# Shaping a nanobody against a metallopeptidase family protein

The nanobody covers a patch of helices and a neighbouring strand on its target, a metallopeptidase family protein from the PVC group of bacteria. Every structure and outcome here is computed, not measured, with effects judged by comparing predicted interfaces.

Target sequence: MAIDWYNLADQEVAAVYAALPSDLRACLASLAVTLESRPTSDEQLEEGDDEDLLGLFVGASFAEVADEAEPLPSAIRLFVENLRDEAEDDPARFRQEVRDTLLHELGHYLGLDEDGLTERGL

Starting binder: QLQLVESGGGLVQAGGSMRLSCAASGTILTLEVGWHRQAPGKQRELVAKIGLAFTVYDDSVKGRFTISRDNTKNTVYLQMNSLKVEDTAVYYCAAKDAGADYWDYWGQGTQVTVSS

Backbone model:
């Protein structure tokens, strides 16, 4: 059977969420995660010609959602075909790329850097 | 024991719209949730499924039905537009762990009847 890369990515997103401490996981209820094929040309230009954009956080951080009456909608967008290219179509590498990209973008939403994520076992 | 309760079913004329809700007794954040339907004399079939970031639709409903989730309310919705008589069925909400082969949790179902 051919690999369903979108389903595999969704499974890895769910696995990352399940591994989070419950206090962090609760913060994610208002955050959308979407799987898309590739970024638009404008989005890719913002990242630079030499690097494929693997994911993008847009909208309000968790603190902004909590403090504002009408916060910007928050989303993480994952670019499945660029993740496949980065992983060279290896399923294990693909799951790792999804995980690494998702955790990076979660850091933007949660206001945590790499150290903060690591201290929470991520 | 996660419990699922469907609501929103009833009688509607062909061409009409209806929205089903599936309320969960606990968090659905990490679950796949699906709407299934069973018409009289037919096997139960998956109509639409939603994961954290991914949706799947049966071909017979693409463009007419939309599944969505609100994780803050632990609720999944099925918006059904352009309804046809052949959409008449009992609609069931079900949930499972992401990637699992089997749906572990099932609601009791809600009847949708589309009249011509």

Residues are numbered sequentially along each chain, not by an antibody scheme. The binder's CDR2 loop lies against both the target's helix from Tyr6 to Ala18 and its strand from Val33 to Leu35. CDR1 reaches target Tyr17, Ala18 and Arg25, while the binder's framework residues Asn71 and Thr72 rest on target Ala29. Each round changes the best design so far, called the incumbent.

## Round 1: Ala53Met

Binder Ala53 sits against target Val33, Thr34 and Leu35, and its backbone hydrogen-bonds to target Asp10. If we swap in methionine, does the predicted hold differ?

Result: Yes, it loses much of its hold. No reliable binding arrangement emerges, perhaps because the longer side chain crowds the strand.

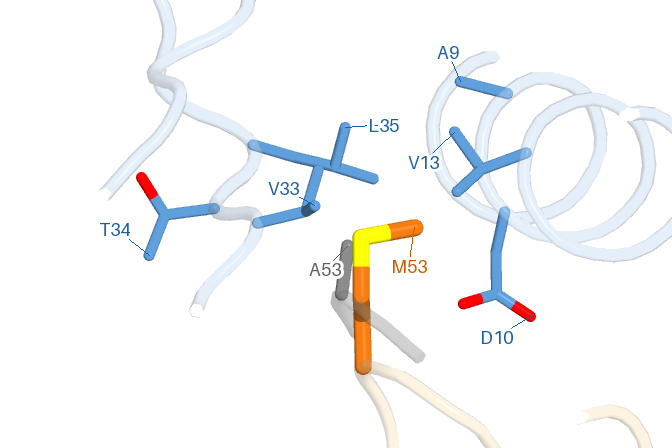
Ala53Met beside target Asp10, Val13 and Val33 to Leu35, with the old side chain gray, the new one orange and target residues blue. Only one of the repeated predictions is pictured each time, with dashes for its possible hydrogen bonds; the description keeps to bonds found in a majority of the models.

## Round 2: Gly51His

Binder Gly51, in CDR2, only grazes target Asp10. What does Gly51His mean for target engagement?

Result: Probably far weaker engagement, as modelled. The binder cannot be placed with confidence. A bulky ring may not fit here, or the loop may need glycine's backbone freedom.

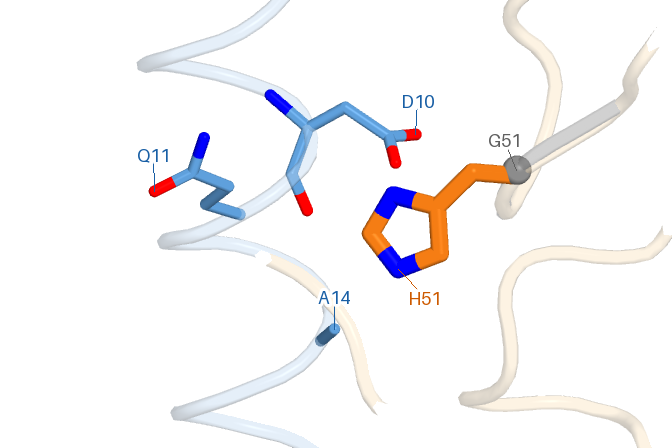
Gly51His, laid onto the earlier design's pose, near target Asp10, Gln11 and Ala14.

## Round 3: Gly51Lys

Lysine brings a positive charge to where binder Gly51 brushes the target's acidic Asp10. Could Gly51Lys weaken the interaction?

Result: Yes, it is predicted to weaken it greatly, leaving no dependable pose. The cost of accommodating a long side chain presumably outweighs any charge attraction.

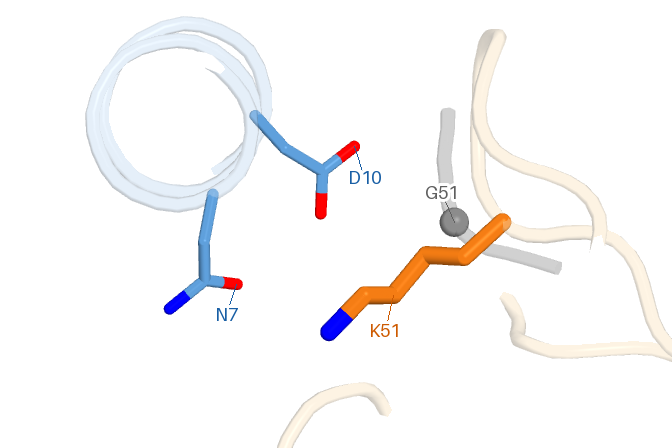
Gly51Lys with target Asn7 and Asp10.

## Round 4: Phe54Leu

Binder Phe54, in CDR2, lies against target Tyr6, Asn7, Asp10 and Leu35, with a backbone hydrogen bond to that aspartate. Is the binder improved by Phe54Leu?

Result: It appears so, by a large predicted margin, and this variant becomes the incumbent. Leucine keeps the same partners, so the contacts do not explain the gain. A smaller, nonplanar side chain may settle more easily between helix and strand.

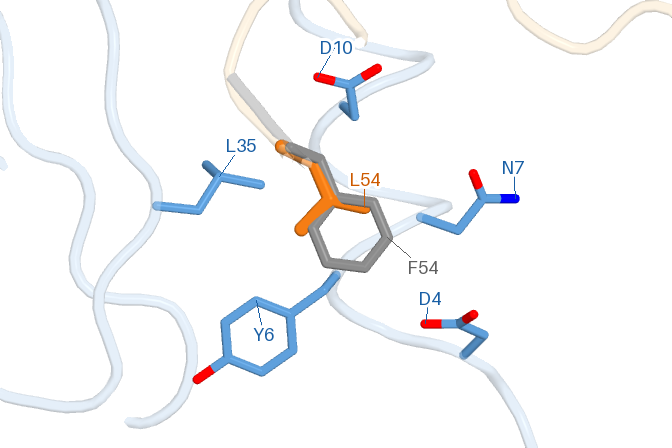
Phe54Leu among target Tyr6, Asn7, Asp10 and Leu35.

## Round 5: Ala53Thr

Threonine adds a hydroxyl and a methyl where binder Ala53 meets the target's strand. Which is expected to bind more tightly, Ala53Thr or the incumbent?

Result: The incumbent. Threonine adds a hydrogen bond to target Asp10 and trades contact with target Thr34 for Val13. However, binder Leu52 loses its backbone bond to Asp10, and binder Leu54 leaves target Asn7. The new bond seems to come at the neighbours' expense.

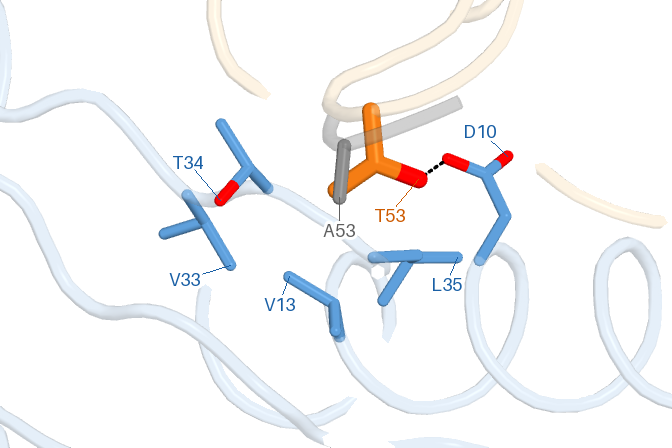
Ala53Thr with target Asp10, Val13 and Val33 to Leu35.

## Round 6: Ala53Pro

Binder Ala53 reaches target Asp10 through its backbone. Would Ala53Pro tighten or loosen the modelled grip?

Result: Loosen it severely, with no trustworthy placement of the binder. Proline lacks a backbone amide hydrogen to donate, and its ring may also distort the loop.

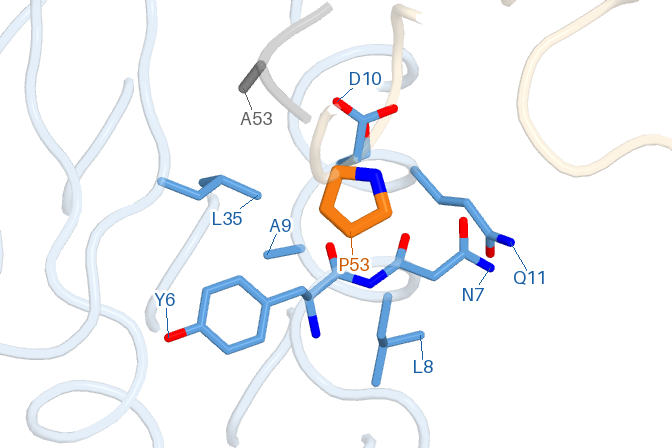
Ala53Pro, laid onto the earlier design's pose, near target Tyr6 to Gln11 and Leu35.

## Round 7: Gly99His

Binder Gly99, in CDR3, makes only glancing contact with target Gln11. With histidine swapped in, does the binder hold on any differently?

Result: Not really; the prediction is about the same, and the incumbent stays. Histidine rests against Gln11, but this apparently peripheral contact adds little.

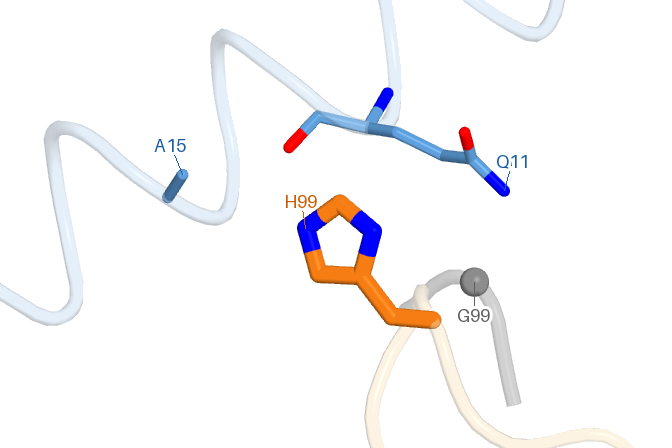
Gly99His beside target Gln11 and Ala15.

## Round 8: Gly51Lys and Leu54Ile

Binder Gly51 skims target Asp10, while binder Leu54 touches target Tyr6, Asn7, Asp10 and Leu35. What follows for engagement when Gly51Lys and Leu54Ile are combined?

Result: Much weaker predicted engagement, without a reliable pose. Gly51Lys was very damaging alone and could account for this, so isoleucine's own effect is unknown.

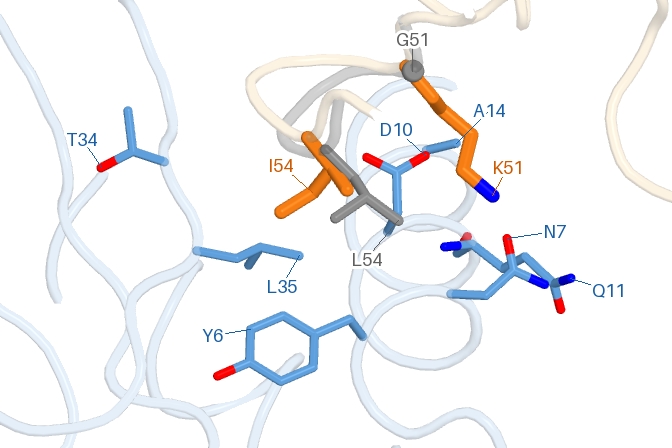
Gly51Lys and Leu54Ile, laid onto the earlier design's pose, near target Tyr6, Asn7, Asp10 and Leu35.

## Round 9: Leu52Val

Binder Leu52 covers Val13, Ala14 and Tyr17 on the target's helix, and its backbone bonds to target Asp10. Could Leu52Val weaken the interaction?

Result: Unlikely; it is predicted to strengthen it, and Val52 joins Leu54 in the incumbent. The contacts are unchanged and offer no explanation, though a shorter hydrophobic side chain may seat the loop more comfortably.

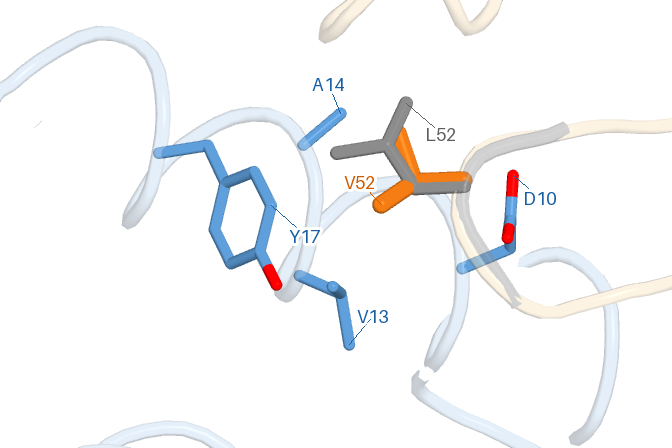
Leu52Val against target Asp10, Val13, Ala14 and Tyr17.

## Round 10: Leu29Tyr

In the incumbent, CDR1 residue Leu29 nestles among target Tyr17, Arg25 and Leu28. Does Leu29Tyr improve the binder?

Result: It appears not; computed binding worsens sharply. Tyrosine touches target Arg25 and hydrogen-bonds to its backbone, but gives up Tyr17 and Leu28. The polar bond probably cannot repay the lost hydrophobic packing.

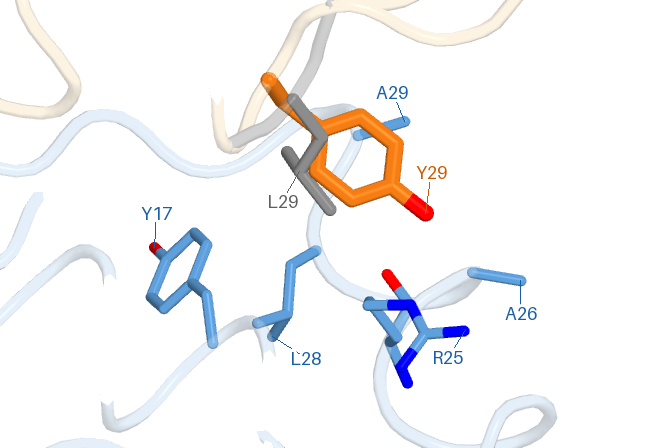
Leu29Tyr with target Tyr17, Arg25, Leu28 and Ala29.

## Round 11: Lys49Arg and Ala98Val

Binder Lys49 in CDR2 hardly reaches target Asn7, and binder Ala98 in CDR3 just brushes target Ala14. Which is predicted to bind more tightly, the incumbent or the variant with Lys49Arg and Ala98Val?

Result: The variant, and both changes carry forward. Arginine hydrogen-bonds to target Asn7, while valine fits against target Asp10, Gln11 and Ala14. Either could help, and this round cannot separate them.

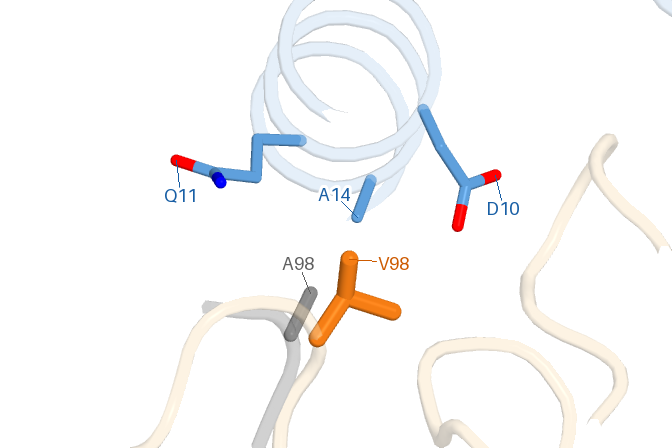
Ala98Val beside target Asp10, Gln11 and Ala14.

## Round 12: Ala53Tyr

Binder Ala53 now touches target Val13 as well as the strand, and its backbone bonds to both target Asp10 and the backbone of target Leu35. Would Ala53Tyr tighten or loosen the predicted grip?

Result: Loosen it greatly. The Val13 contact and the Leu35 bond disappear. Binder Arg49 also loses its bond to target Asn7, while binder Val52 and Leu54 part from target Tyr17 and Leu35, respectively. The ring seems to lever CDR2 out of place.

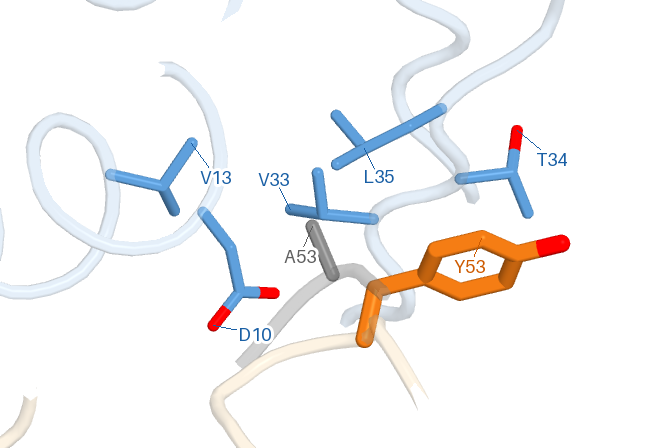
Ala53Tyr with target Asp10, Val13 and Val33 to Leu35.

## Round 13: Ala53Met

Binder Ala53 remains tucked between target Val13 and the strand. If Ala53Met is made in the present incumbent, does its hold change?

Result: Yes, the modelled hold is far weaker. This time a pose emerges, with the same losses that tyrosine causes. A flexible chain behaving like a rigid ring suggests that size is the problem.

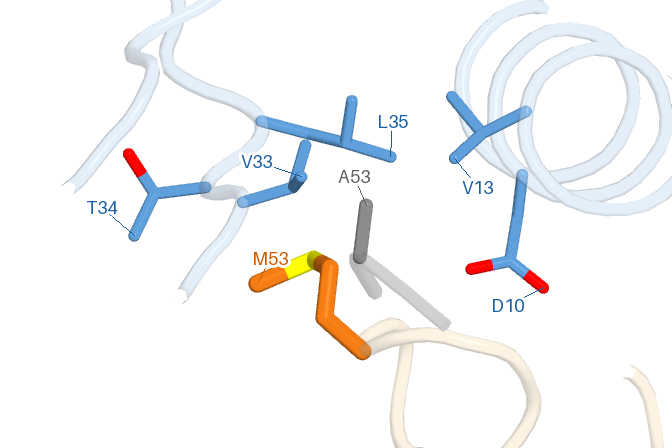
Ala53Met beside target Asp10, Val13 and Val33 to Leu35.

## Round 14: Val98Phe

Binder Val98 lies against target Asp10, Gln11 and Ala14. What consequence would you predict for engagement after Val98Phe?

Result: Far weaker engagement is expected. Phenylalanine retains only the Ala14 contact. This stretch of helix appears to suit a compact, branched group better than a long, flat one.

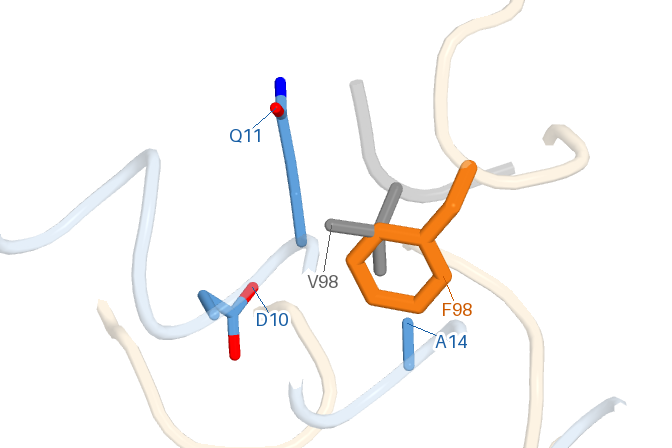
Val98Phe with target Asp10, Gln11 and Ala14.

## Round 15: Ala53Tyr and Gly99Ala

Binder Ala53 contacts target Asp10, Val13 and the strand, whereas binder Gly99 grazes target Gln11. Could Ala53Tyr with Gly99Ala weaken the interaction?

Result: Yes, the predicted loss is large. Binder Ala99 still scarcely meets Gln11, and the CDR2 losses of round 12 recur, so tyrosine is the likely cause.

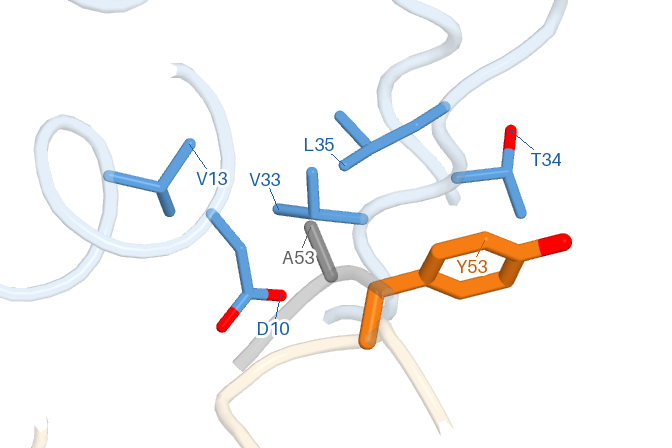
Ala53Tyr near target Asp10, Val13 and Val33 to Leu35.

## Round 16: Leu29Ile

Binder Leu29 rests on target Tyr17, Arg25 and Leu28. Is the binder improved by Leu29Ile?

Result: It appears not; predicted binding is about the same, and leucine stays. Isoleucine keeps the same partners, suggesting that size and hydrophobicity matter more here than where the chain branches.

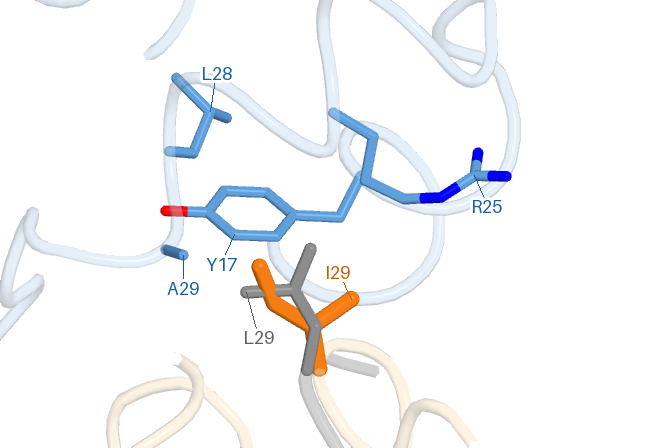
Leu29Ile among target Tyr17, Arg25, Leu28 and Ala29.

## Round 17: Arg49Gly and Ala53Lys

Binder Arg49 hydrogen-bonds to target Asn7, and binder Ala53 bridges target Asp10 and the strand. Which should bind more tightly in the prediction, the incumbent or the variant with Arg49Gly and Ala53Lys?

Result: The incumbent, by far. The variant finds no convincing pose. A long, charged residue at position 53 is a plausible cause given the earlier rounds, but removing arginine may contribute.

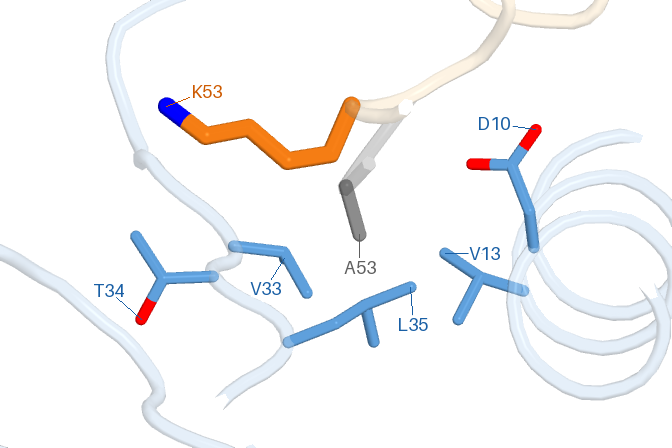
Ala53Lys with target Asp10, Val13 and Val33 to Leu35.

## Round 18: Thr30Ser and Gly51Ser

Binder Thr30 leans on target Tyr17, and binder Gly51 lightly touches target Asp10. Would Thr30Ser with Gly51Ser tighten or loosen the computed grip?

Result: Loosen it greatly. Binder Ser30 touches target Tyr17 and Ala18, and binder Ser51 hydrogen-bonds to Asp10, while binder Arg49 loses its bond to target Asn7. These contacts hardly explain so large a drop. Other variants at position 51 cast suspicion on losing glycine, but neither change is isolated.

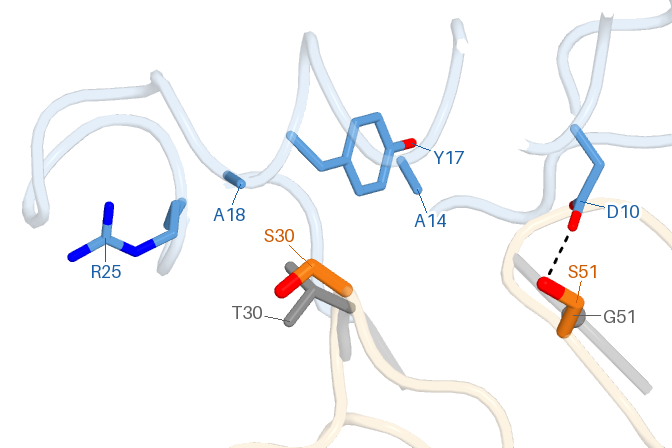
Thr30Ser and Gly51Ser near target Asp10, Ala14, Tyr17 and Ala18.

## Round 19: Arg49Lys

Binder Arg49 forms a hydrogen bond with target Asn7. If we swap lysine back in, does the binder hold on any differently?

Result: Not really; the predicted hold is similar, and arginine stays. Lysine makes no lasting target contact, and binder Leu29 and Leu54 slip from target Leu28 and Asn7, respectively. The arginine bond thus looks dispensable, pointing to Ala98Val as the main source of the gain in round 11.

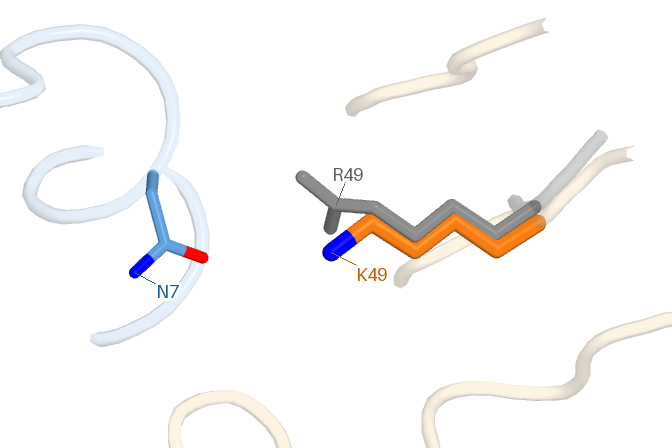
Arg49Lys beside target Asn7.

## The best design and what the target wants

The best design carries Lys49Arg, Leu52Val, Phe54Leu and Ala98Val. It ranks far above the start in predicted binding, and its interface is modelled with confidence.

Final binder: QLQLVESGGGLVQAGGSMRLSCAASGTILTLEVGWHRQAPGKQRELVARIGVALTVYDDSVKGRFTISRDNTKNTVYLQMNSLKVEDTAVYYCAAKDVGADYWDYWGQGTQVTVSS

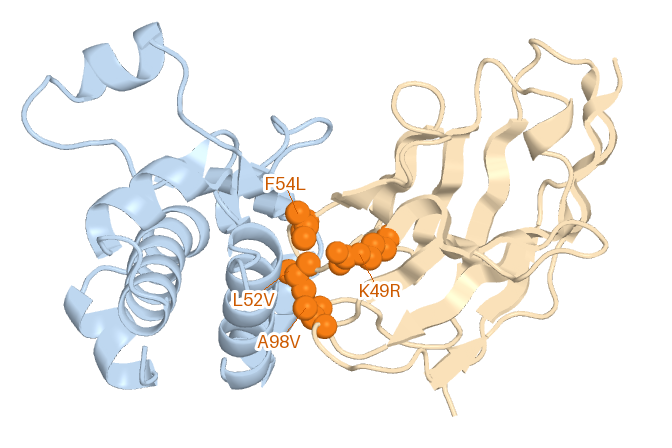
The whole final complex, with the target pale blue, the binder pale orange and side chains that differ from the start as orange spheres.

The predictions favor a compact CDR2 whose backbone, at binder positions 52 to 54, hydrogen-bonds to target Asp10. Valine suits position 52, against target Val13, Ala14 and Tyr17. Alanine suits position 53, next to the strand, where every replacement tried fares worse. Leucine is much preferred to phenylalanine at position 54, between target Tyr6 and Leu35. Position 51 is best left as glycine.

Around this core, the predictions favor modest aliphatic side chains: valine at binder position 98 against the helix, and leucine or isoleucine at position 29 against target Tyr17, Arg25 and Leu28. Binder position 49 accepts arginine or lysine, and position 99 glycine or histidine.

They argue against bulk or proline at binder position 53, large side chains at 51, and aromatic rings at 29, 54 and 98. On this surface, an added hydrogen bond is not expected to pay when it disturbs the close fit around it.